# A nanobody against a Paenibacillus RelE toxin

The surface covered by this nanobody was a largely helical face of a RelE family toxin, from a type II toxin-antitoxin system in Paenibacillus. It mixed hydrophobic and polar side chains and was bordered by the toxin's N-terminal strand. All structures and outcomes here were predicted by computer, and none was measured in an assay.

Target sequence: MFTIEFVSKRVEKEMNGFRKEEIITIQNVLEILTNNPRPLHLDYGSVNRCSEVKRIKAKRIRMFYTIDDKKGIIYIGKIDNRDSHCYGKNIRTWFTAS

Starting nanobody: QVQLQESGGGLVQAGGSLRLSCAASERIFRLHAMGWFRQAPGREREFLAQILTIVGYPYYAESVKDRTTISRDNAKNTVYLEMNNLNADDTGIYFCAATNRALSDNEEEYKYWGQGTQVTVSS

Co-folded model of the target and the binder:
């Protein structure tokens, strides 16, 4: 069973602009991750050229996270509710401010 | 025994603040949401606030939202209630509870309850 950690208060504040339905969607997905950090039945995958970073899409919500299997921790590095194009090479920097 | 345990009650002066804690087992904390209710002597139990525990999203009763804050600490499986500018009408037993229903002010939807902690507001 995994614990969810947001890598910084920035990530938690990203949710301030979401609608209530989107907040509930995020909560539901994060609950799934605590029991199954690699949920093959969701729109789940690894980020190209950054395979340690996982991505889940649920409706318009995209969540990016890493998994520490030894500690049983999932680090949430980014939550976005837009149809964003490429995030580029900056993805790893979301997690380096631990 | 799977329990919710409130703490932080007691005697508070009018105009002061309360800060309550509710420790839960990991299973109950991760159920979905946790909330606070209170019951004044001779009155029905009333909803105060709920928080979606993983994301930390709060939902408040309109009557207290201007002076109340609910928060949580995922590492400690604990939720907190802060309420400012207390008056005598805030005297009562404060209960922590857990539910699988988001944004619910209906006590019948809450499956697990603490024993409550007494808060008494004196003038």
């Amino acid at each position: 069973m995994f614990t969810i950690e947001f890598v910084s208060k920035r990530v938690e504040k990203e949710m301030n602009g979401f609608r209530k339905e989107e907040i509930i969607t995020i909560q539901n997905v994060l609950e799934i991750l605590t029991n199954n950090p690699r949920p093959l039945h969701l729109d789940y995958g690894s980020v190209n050229r950054c395979s340690e970073v996982k991505r889940i899409k649920a409706k318009r919500i995209r969540m990016f996270y890493t998994i520490d299997d030894k500690k049983g921790i999932i680090y949430i590095g980014k939550i976005d509710n837009r149809d964003s194009h490429c995030y580029g090479k900056n993805i790893r920097t979301w997690f380096t401010a631990s | 025994q799977v329990q919710l345990q409130e703490s932080g009650g007691g005697l508070v002066q009018a105009g002061g603040s309360l800060r309550l804690s509710c420790a839960a087992s990991e299973r109950i904390f991760r159920l979905h949401a946790m909330g606070w209710f209170r019951q004044a002597p001779g009155r029905e139990r009333e909803f105060l606030a709920q928080i979606l525990t993983i994301v930390g999203y709060p939902y408040y009763a309109e009557s207290v939202k201007d002076r109340t804050t609910i928060s949580r600490d995922n590492a400690k499986n604990t939720v907190y209630l802060e309420m400012n500018n207390l008056n005598a009408d805030d005297t009562g037993i404060y209960f922590c509870a857990a539910t699988n229903r988001a944004l619910s002010d209906n006590e019948e939807e809450y499956k697990y309850w603490g024993q409550g902690t007494q808060v008494t507001v004196s003038s």

Residues are numbered sequentially along each chain, without an antibody numbering scheme. At the start, the nanobody's CDR1 loop reached target Met1, Gln27, Glu31 and Thr34. CDR2 lay over Gln27 and nearby hydrophobic residues, and CDR3 rested on target Lys20 and Ile24. Each step mutated the running best, initially the starting nanobody, and was compared with it.

## CDR2 and the hydrophobic patch

Step 1, L52G+I54F, scored below the starting design. Leu52 had packed on target Gln27, whereas glycine only grazed Thr3. Ile54 had touched target Ile4, Gln27, Leu30 and Glu31. Phenylalanine reached Phe6 but lost Ile4, Glu31 and the backbone hydrogen bond to Gln27. The nanobody also sat differently, suggesting that removing one side chain and enlarging another had spoiled the fit.

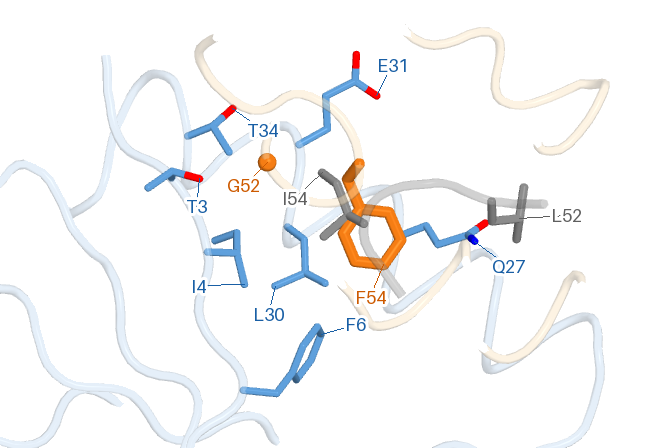
L52G+I54F near target Ile4, Phe6, Gln27 and Leu30, with old side chains gray, new ones orange and target residues blue. In every panel, a dashed line is a polar contact in that particular model; the text counts only contacts that most of the models share.

With L52S+V55Y in step 2, computed binding went down sharply, and no reliable pose emerged. Val55 had nestled against target Met15, Ile26 and Gln27. Tyrosine may have been too large there, and serine too small and polar to replace Leu52.

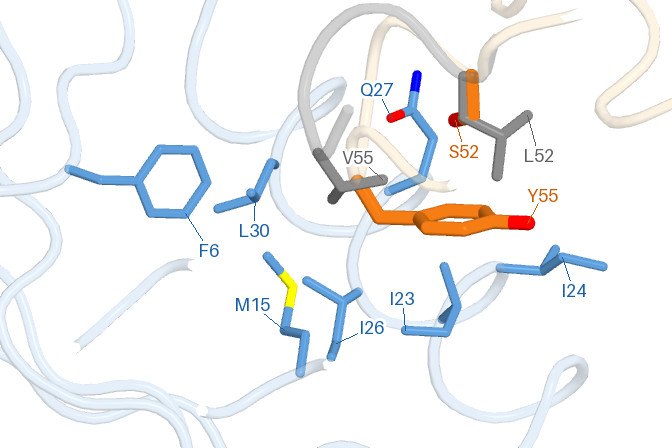
L52S+V55Y laid onto the earlier pose, near target Met15, Ile26 and Gln27.

Step 3 introduced E26D+Y57L and scored far below the running best, with no dependable placement on the toxin. The nanobody's Glu26 had only brushed target Met1, while Tyr57 had packed on target Ile23. Losing that broad aromatic ring seemed the likelier cause.

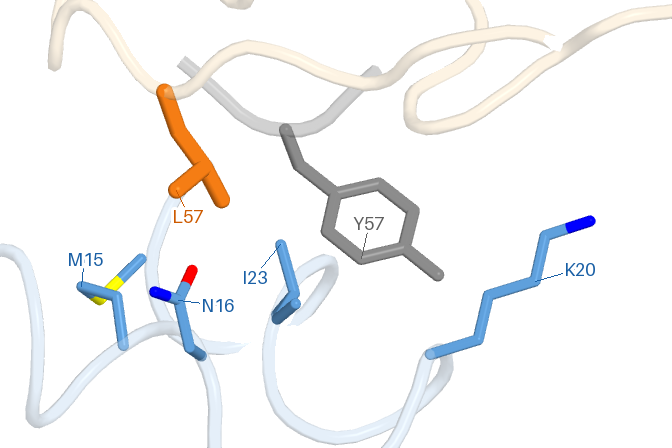
Y57L near target Lys20 and Ile23.

## The helix around Gln27 and its flanks

Step 4, H32S+A102K, was predicted to bind more tightly. In CDR1, Ser32 preserved histidine's backbone hydrogen bond to target Gln27 and its hydrogen bond to Glu31, adding another bond to Gln27 and packing on Glu31. In CDR3, Ala102 had touched only target Ile24. Lysine also packed on Gln27 and Asn28, hydrogen-bonded to Asn28 and formed a salt bridge with Glu31. Its long stem and charged tip plausibly suited this passage from hydrophobic to acidic surface, though either mutation could have supplied the gain. Both were carried forward.

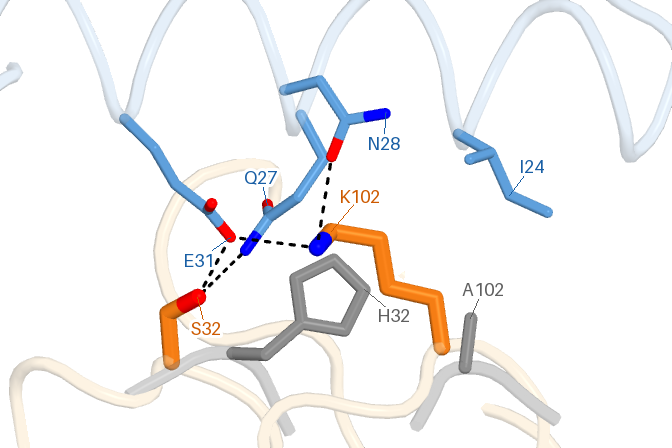
H32S+A102K near target Ile24, Gln27, Asn28 and Glu31.

After S32Y+L103I in step 5, the modelled interface deteriorated badly. Tyr32 kept the backbone bond to target Gln27 but lost serine's other hydrogen bonds, and Ile103 held target Lys20 while losing leucine's contact with Ile24. Lys102 gave up its packing on Ile24 and Gln27 and its bond to Asn28, perhaps crowded by the tyrosine. A new hydrogen bond from the nanobody's Arg30 to the backbone of target Phe2 did not compensate.

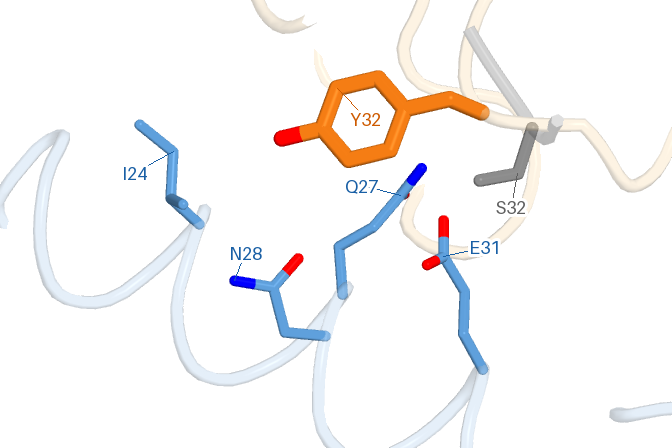
S32Y near target Gln27, Asn28 and Glu31.

V55I+L103F, in step 6, left computed binding about the same and was not kept. Ile55 packed on target Phe6 and Met15 in place of Ile26 and Gln27, retaining its backbone bond. Phe103 added target Ile23 to leucine's contacts, while Ser32 lost a hydrogen bond to Gln27. Gains and losses may have cancelled.

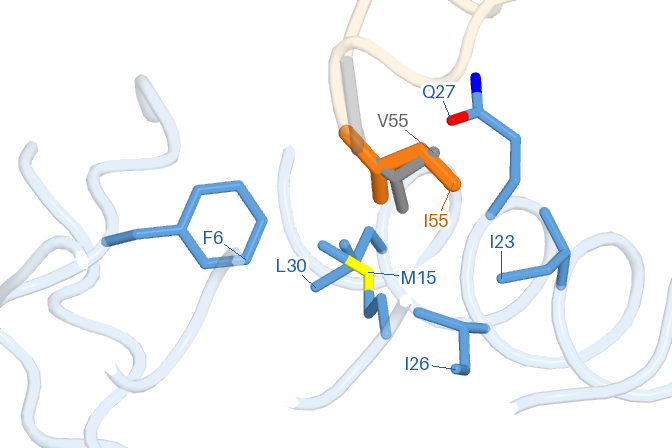
V55I near target Phe6, Met15, Ile26 and Gln27.

Step 7, V55I+K102P, was predicted to bind more weakly. Proline, which has no charge or hydrogen-bond donor, kept only target Ile24 among lysine's partners. Ile55 reached target Phe6, Met15 and Leu30 but lost its backbone bond, and Ile54 came off Gln27. The missing polar links were a likely cause.

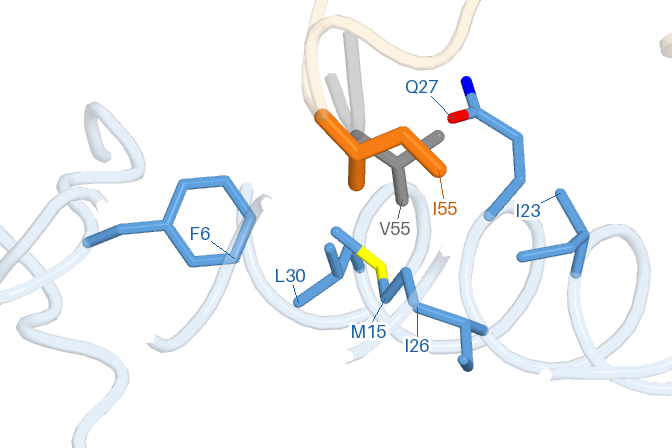
V55I near target Phe6, Met15 and Leu30.

Computed binding dropped steeply in step 8 with L31R+S32L+L52S+Y59L, and the pose became uncertain. The nanobody's Leu31 and Tyr59 had scarcely met the toxin. More probably at fault were the loss of the Ser32 hydroxyl, suited to target Gln27 and Glu31, and the loss of Leu52's packing on Gln27.

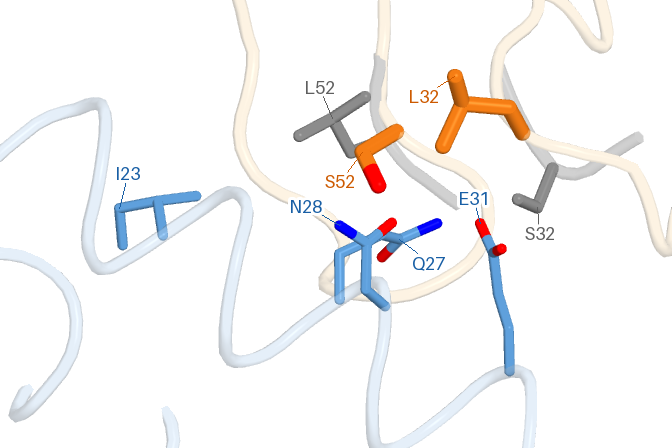
S32L+L52S laid onto the earlier pose, near target Gln27 and Glu31.

Step 9, L31G+I54V+K102R+L103E, scored far below the running best and gave no trustworthy complex. It shortened Ile54, which had spanned target Ile4 to Glu31, and put a charge where Leu103 had covered target Ile24. Arginine retained the charge of Lys102, but its effect could not be separated, nor could that of glycine at the marginal position 31.

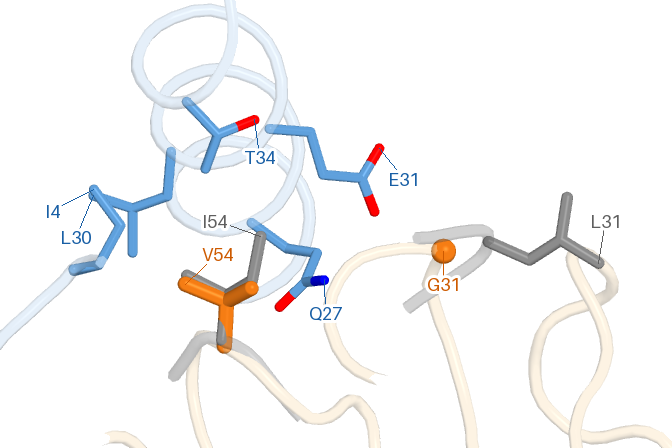
L31G+I54V near target Ile4, Gln27, Leu30 and Glu31.

## The Ile23 and Ile24 patch and the N-terminal edge

The modelled interface improved with L103F+S104A in step 10, and both mutations were carried forward. The phenylalanine ring covered target Lys20, Ile23 and Ile24, where leucine had missed Ile23, although Ser32 again lost a bond to Gln27. Position 104 made no lasting contact before or after. Wider hydrophobic coverage was a plausible benefit, but L103F had brought no net gain in step 6, so its accompanying mutation seemed to matter.

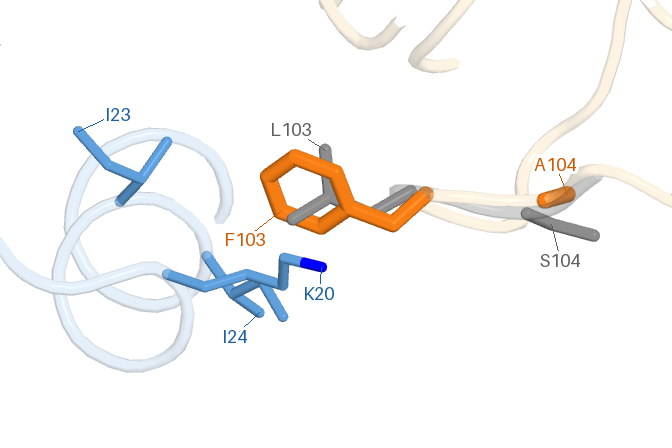
L103F+S104A near target Lys20, Ile23 and Ile24.

In step 11, R30S+V55I+N100R+K102P sent computed binding down. Ser30 lost arginine's contacts with target Met1 and the Phe2 backbone, and Pro102 again touched only Ile24. Ile55 reached target Phe6, Met15 and Leu30 without its backbone bond, Ser32 lost its bond to Glu31, and Leu52 left Gln27. Arg100, replacing an asparagine with no steady contact, formed a salt bridge with target Glu31, but that apparently could not offset the losses.

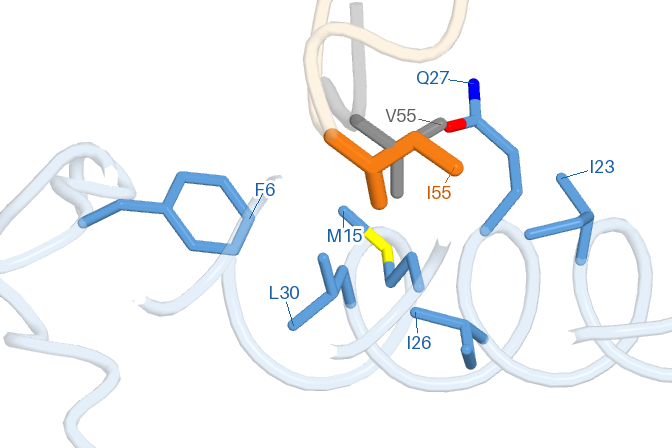
V55I near target Phe6, Met15, Gln27 and Leu30.

Step 12, L31P+A33G+V55I+G56A, scored about level with the running best, which stayed in place. Ile55 traded packing on target Gln27 for Phe6, keeping Met15 and the backbone bond. The other three positions had little or no contact before or after, consistent with the unchanged result.

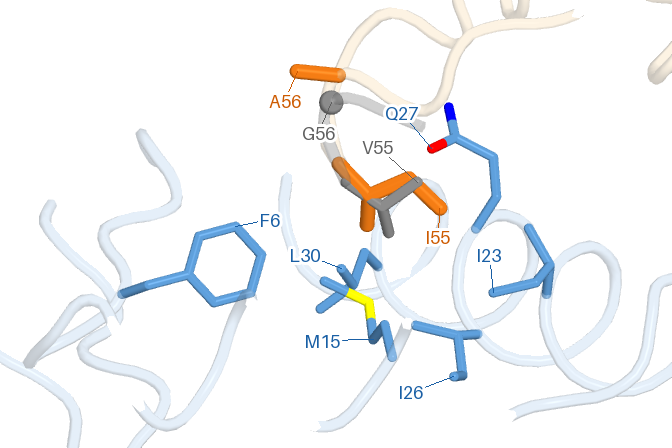
V55I+G56A near target Phe6, Met15 and Gln27.

With R30T+F103A, step 13 was predicted to bind more weakly. Thr30 still packed on target Met1 but lost the bond to the Phe2 backbone. Ala103 barely reached Lys20 and left Ile23 and Ile24 uncovered, while Val55 picked up target Ile26. Both mutations shortened contacting side chains, so either could have contributed.

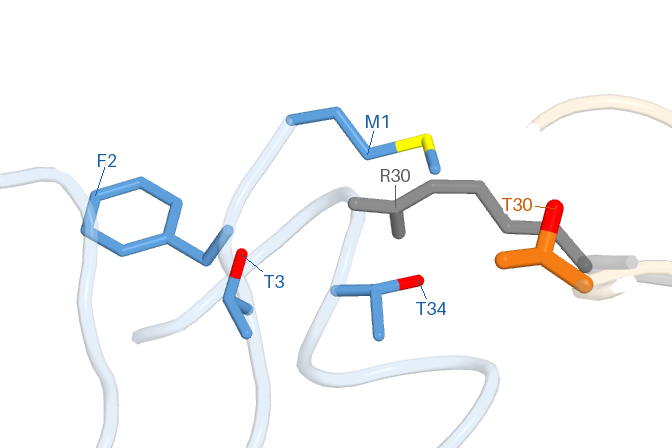
R30T near target Met1, Phe2 and Thr34.

The modelled interface deteriorated greatly in step 14, with V55I+F103G. Gly103 lost all of the ring's contacts. Ile55 added target Ile23 to valine's partners and Ser32 regained a bond to Gln27, so the likely cause was the missing ring, perhaps compounded by glycine loosening CDR3.

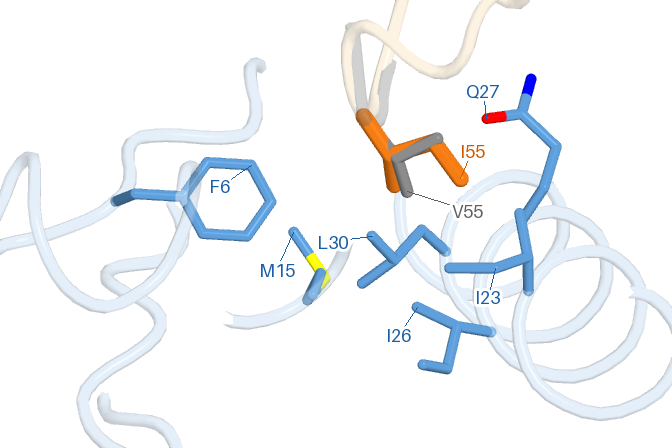
V55I near target Met15, Ile23 and Gln27.

Step 15, R30I+L52Y, scored far below the running best and produced no convincing pose. Isoleucine could not reproduce arginine's hydrogen bond to the backbone of target Phe2, and tyrosine may have been too bulky where Leu52 had met target Gln27.

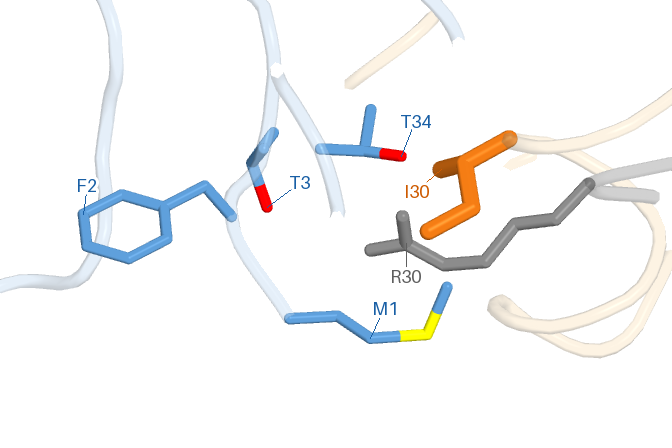
R30I near target Met1, Phe2 and Thr3.

In step 16, F29V+L31R+V55I+N106R raised computed binding and became the running best. Val29 packed on target Met1, whereas phenylalanine had made no steady contact. Ile55 again exchanged packing on target Gln27 for Phe6, keeping Met15 and its backbone bond. Neither Arg31 nor Arg106 held onto the toxin. The new hydrophobic contacts may have helped, but V55I had appeared in level and losing variants too, and the contacts did not single out a cause.

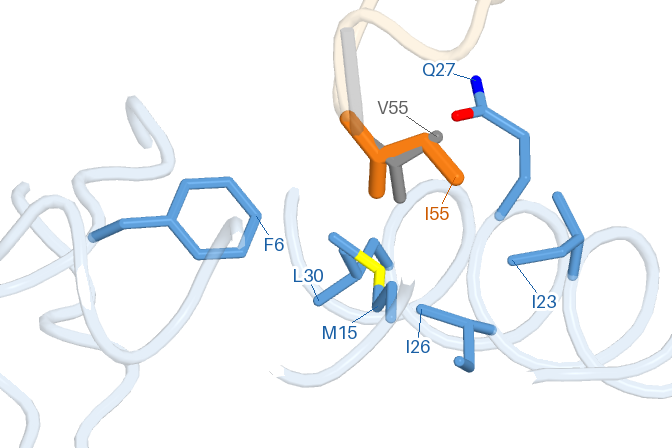
V55I near target Phe6, Met15 and Leu30.

## The whole interface

The best design overall came from step 16 and carried F29V+L31R+H32S+V55I+A102K+L103F+S104A+N106R. It was predicted to bind far more tightly than the starting nanobody, with a confidently modelled interface.

Final nanobody: QVQLQESGGGLVQAGGSLRLSCAASERIVRRSAMGWFRQAPGREREFLAQILTIIGYPYYAESVKDRTTISRDNAKNTVYLEMNNLNADDTGIYFCAATNRKFADREEEYKYWGQGTQVTVSS

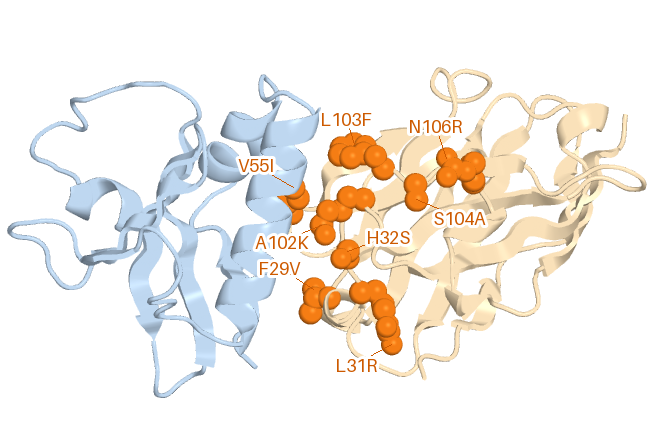
The final complex, with the target pale blue, the nanobody pale orange and side chains that differ from the start as orange spheres.

The predictions favored a binder that surrounded target Gln27 with polar links and flanked them with hydrophobic packing. At the centre, they favored a small hydrogen-bonding serine at nanobody position 32 and a lysine at 102 reaching target Asn28 and Glu31, with backbone bonds to Gln27 from positions 32 and 55.

On the flanks, they favored aliphatic side chains in CDR2: Leu52 on target Gln27, Ile54 on Ile4 and Leu30, and valine or isoleucine at 55 near Met15. The aromatic rings of nanobody Tyr57 and Phe103 covered target Ile23, with Phe103 extending over Lys20 and Ile24. At the edge, nanobody Val29 and Arg30 rested on target Met1.

The predictions disfavored designs with bulky residues at 32, aromatics at 54 or 55, proline at 102, tiny or acidic residues at 103, or replacements for Arg30, Leu52 or Tyr57. Because mutations always came in combination, each of these preferences remained an inference.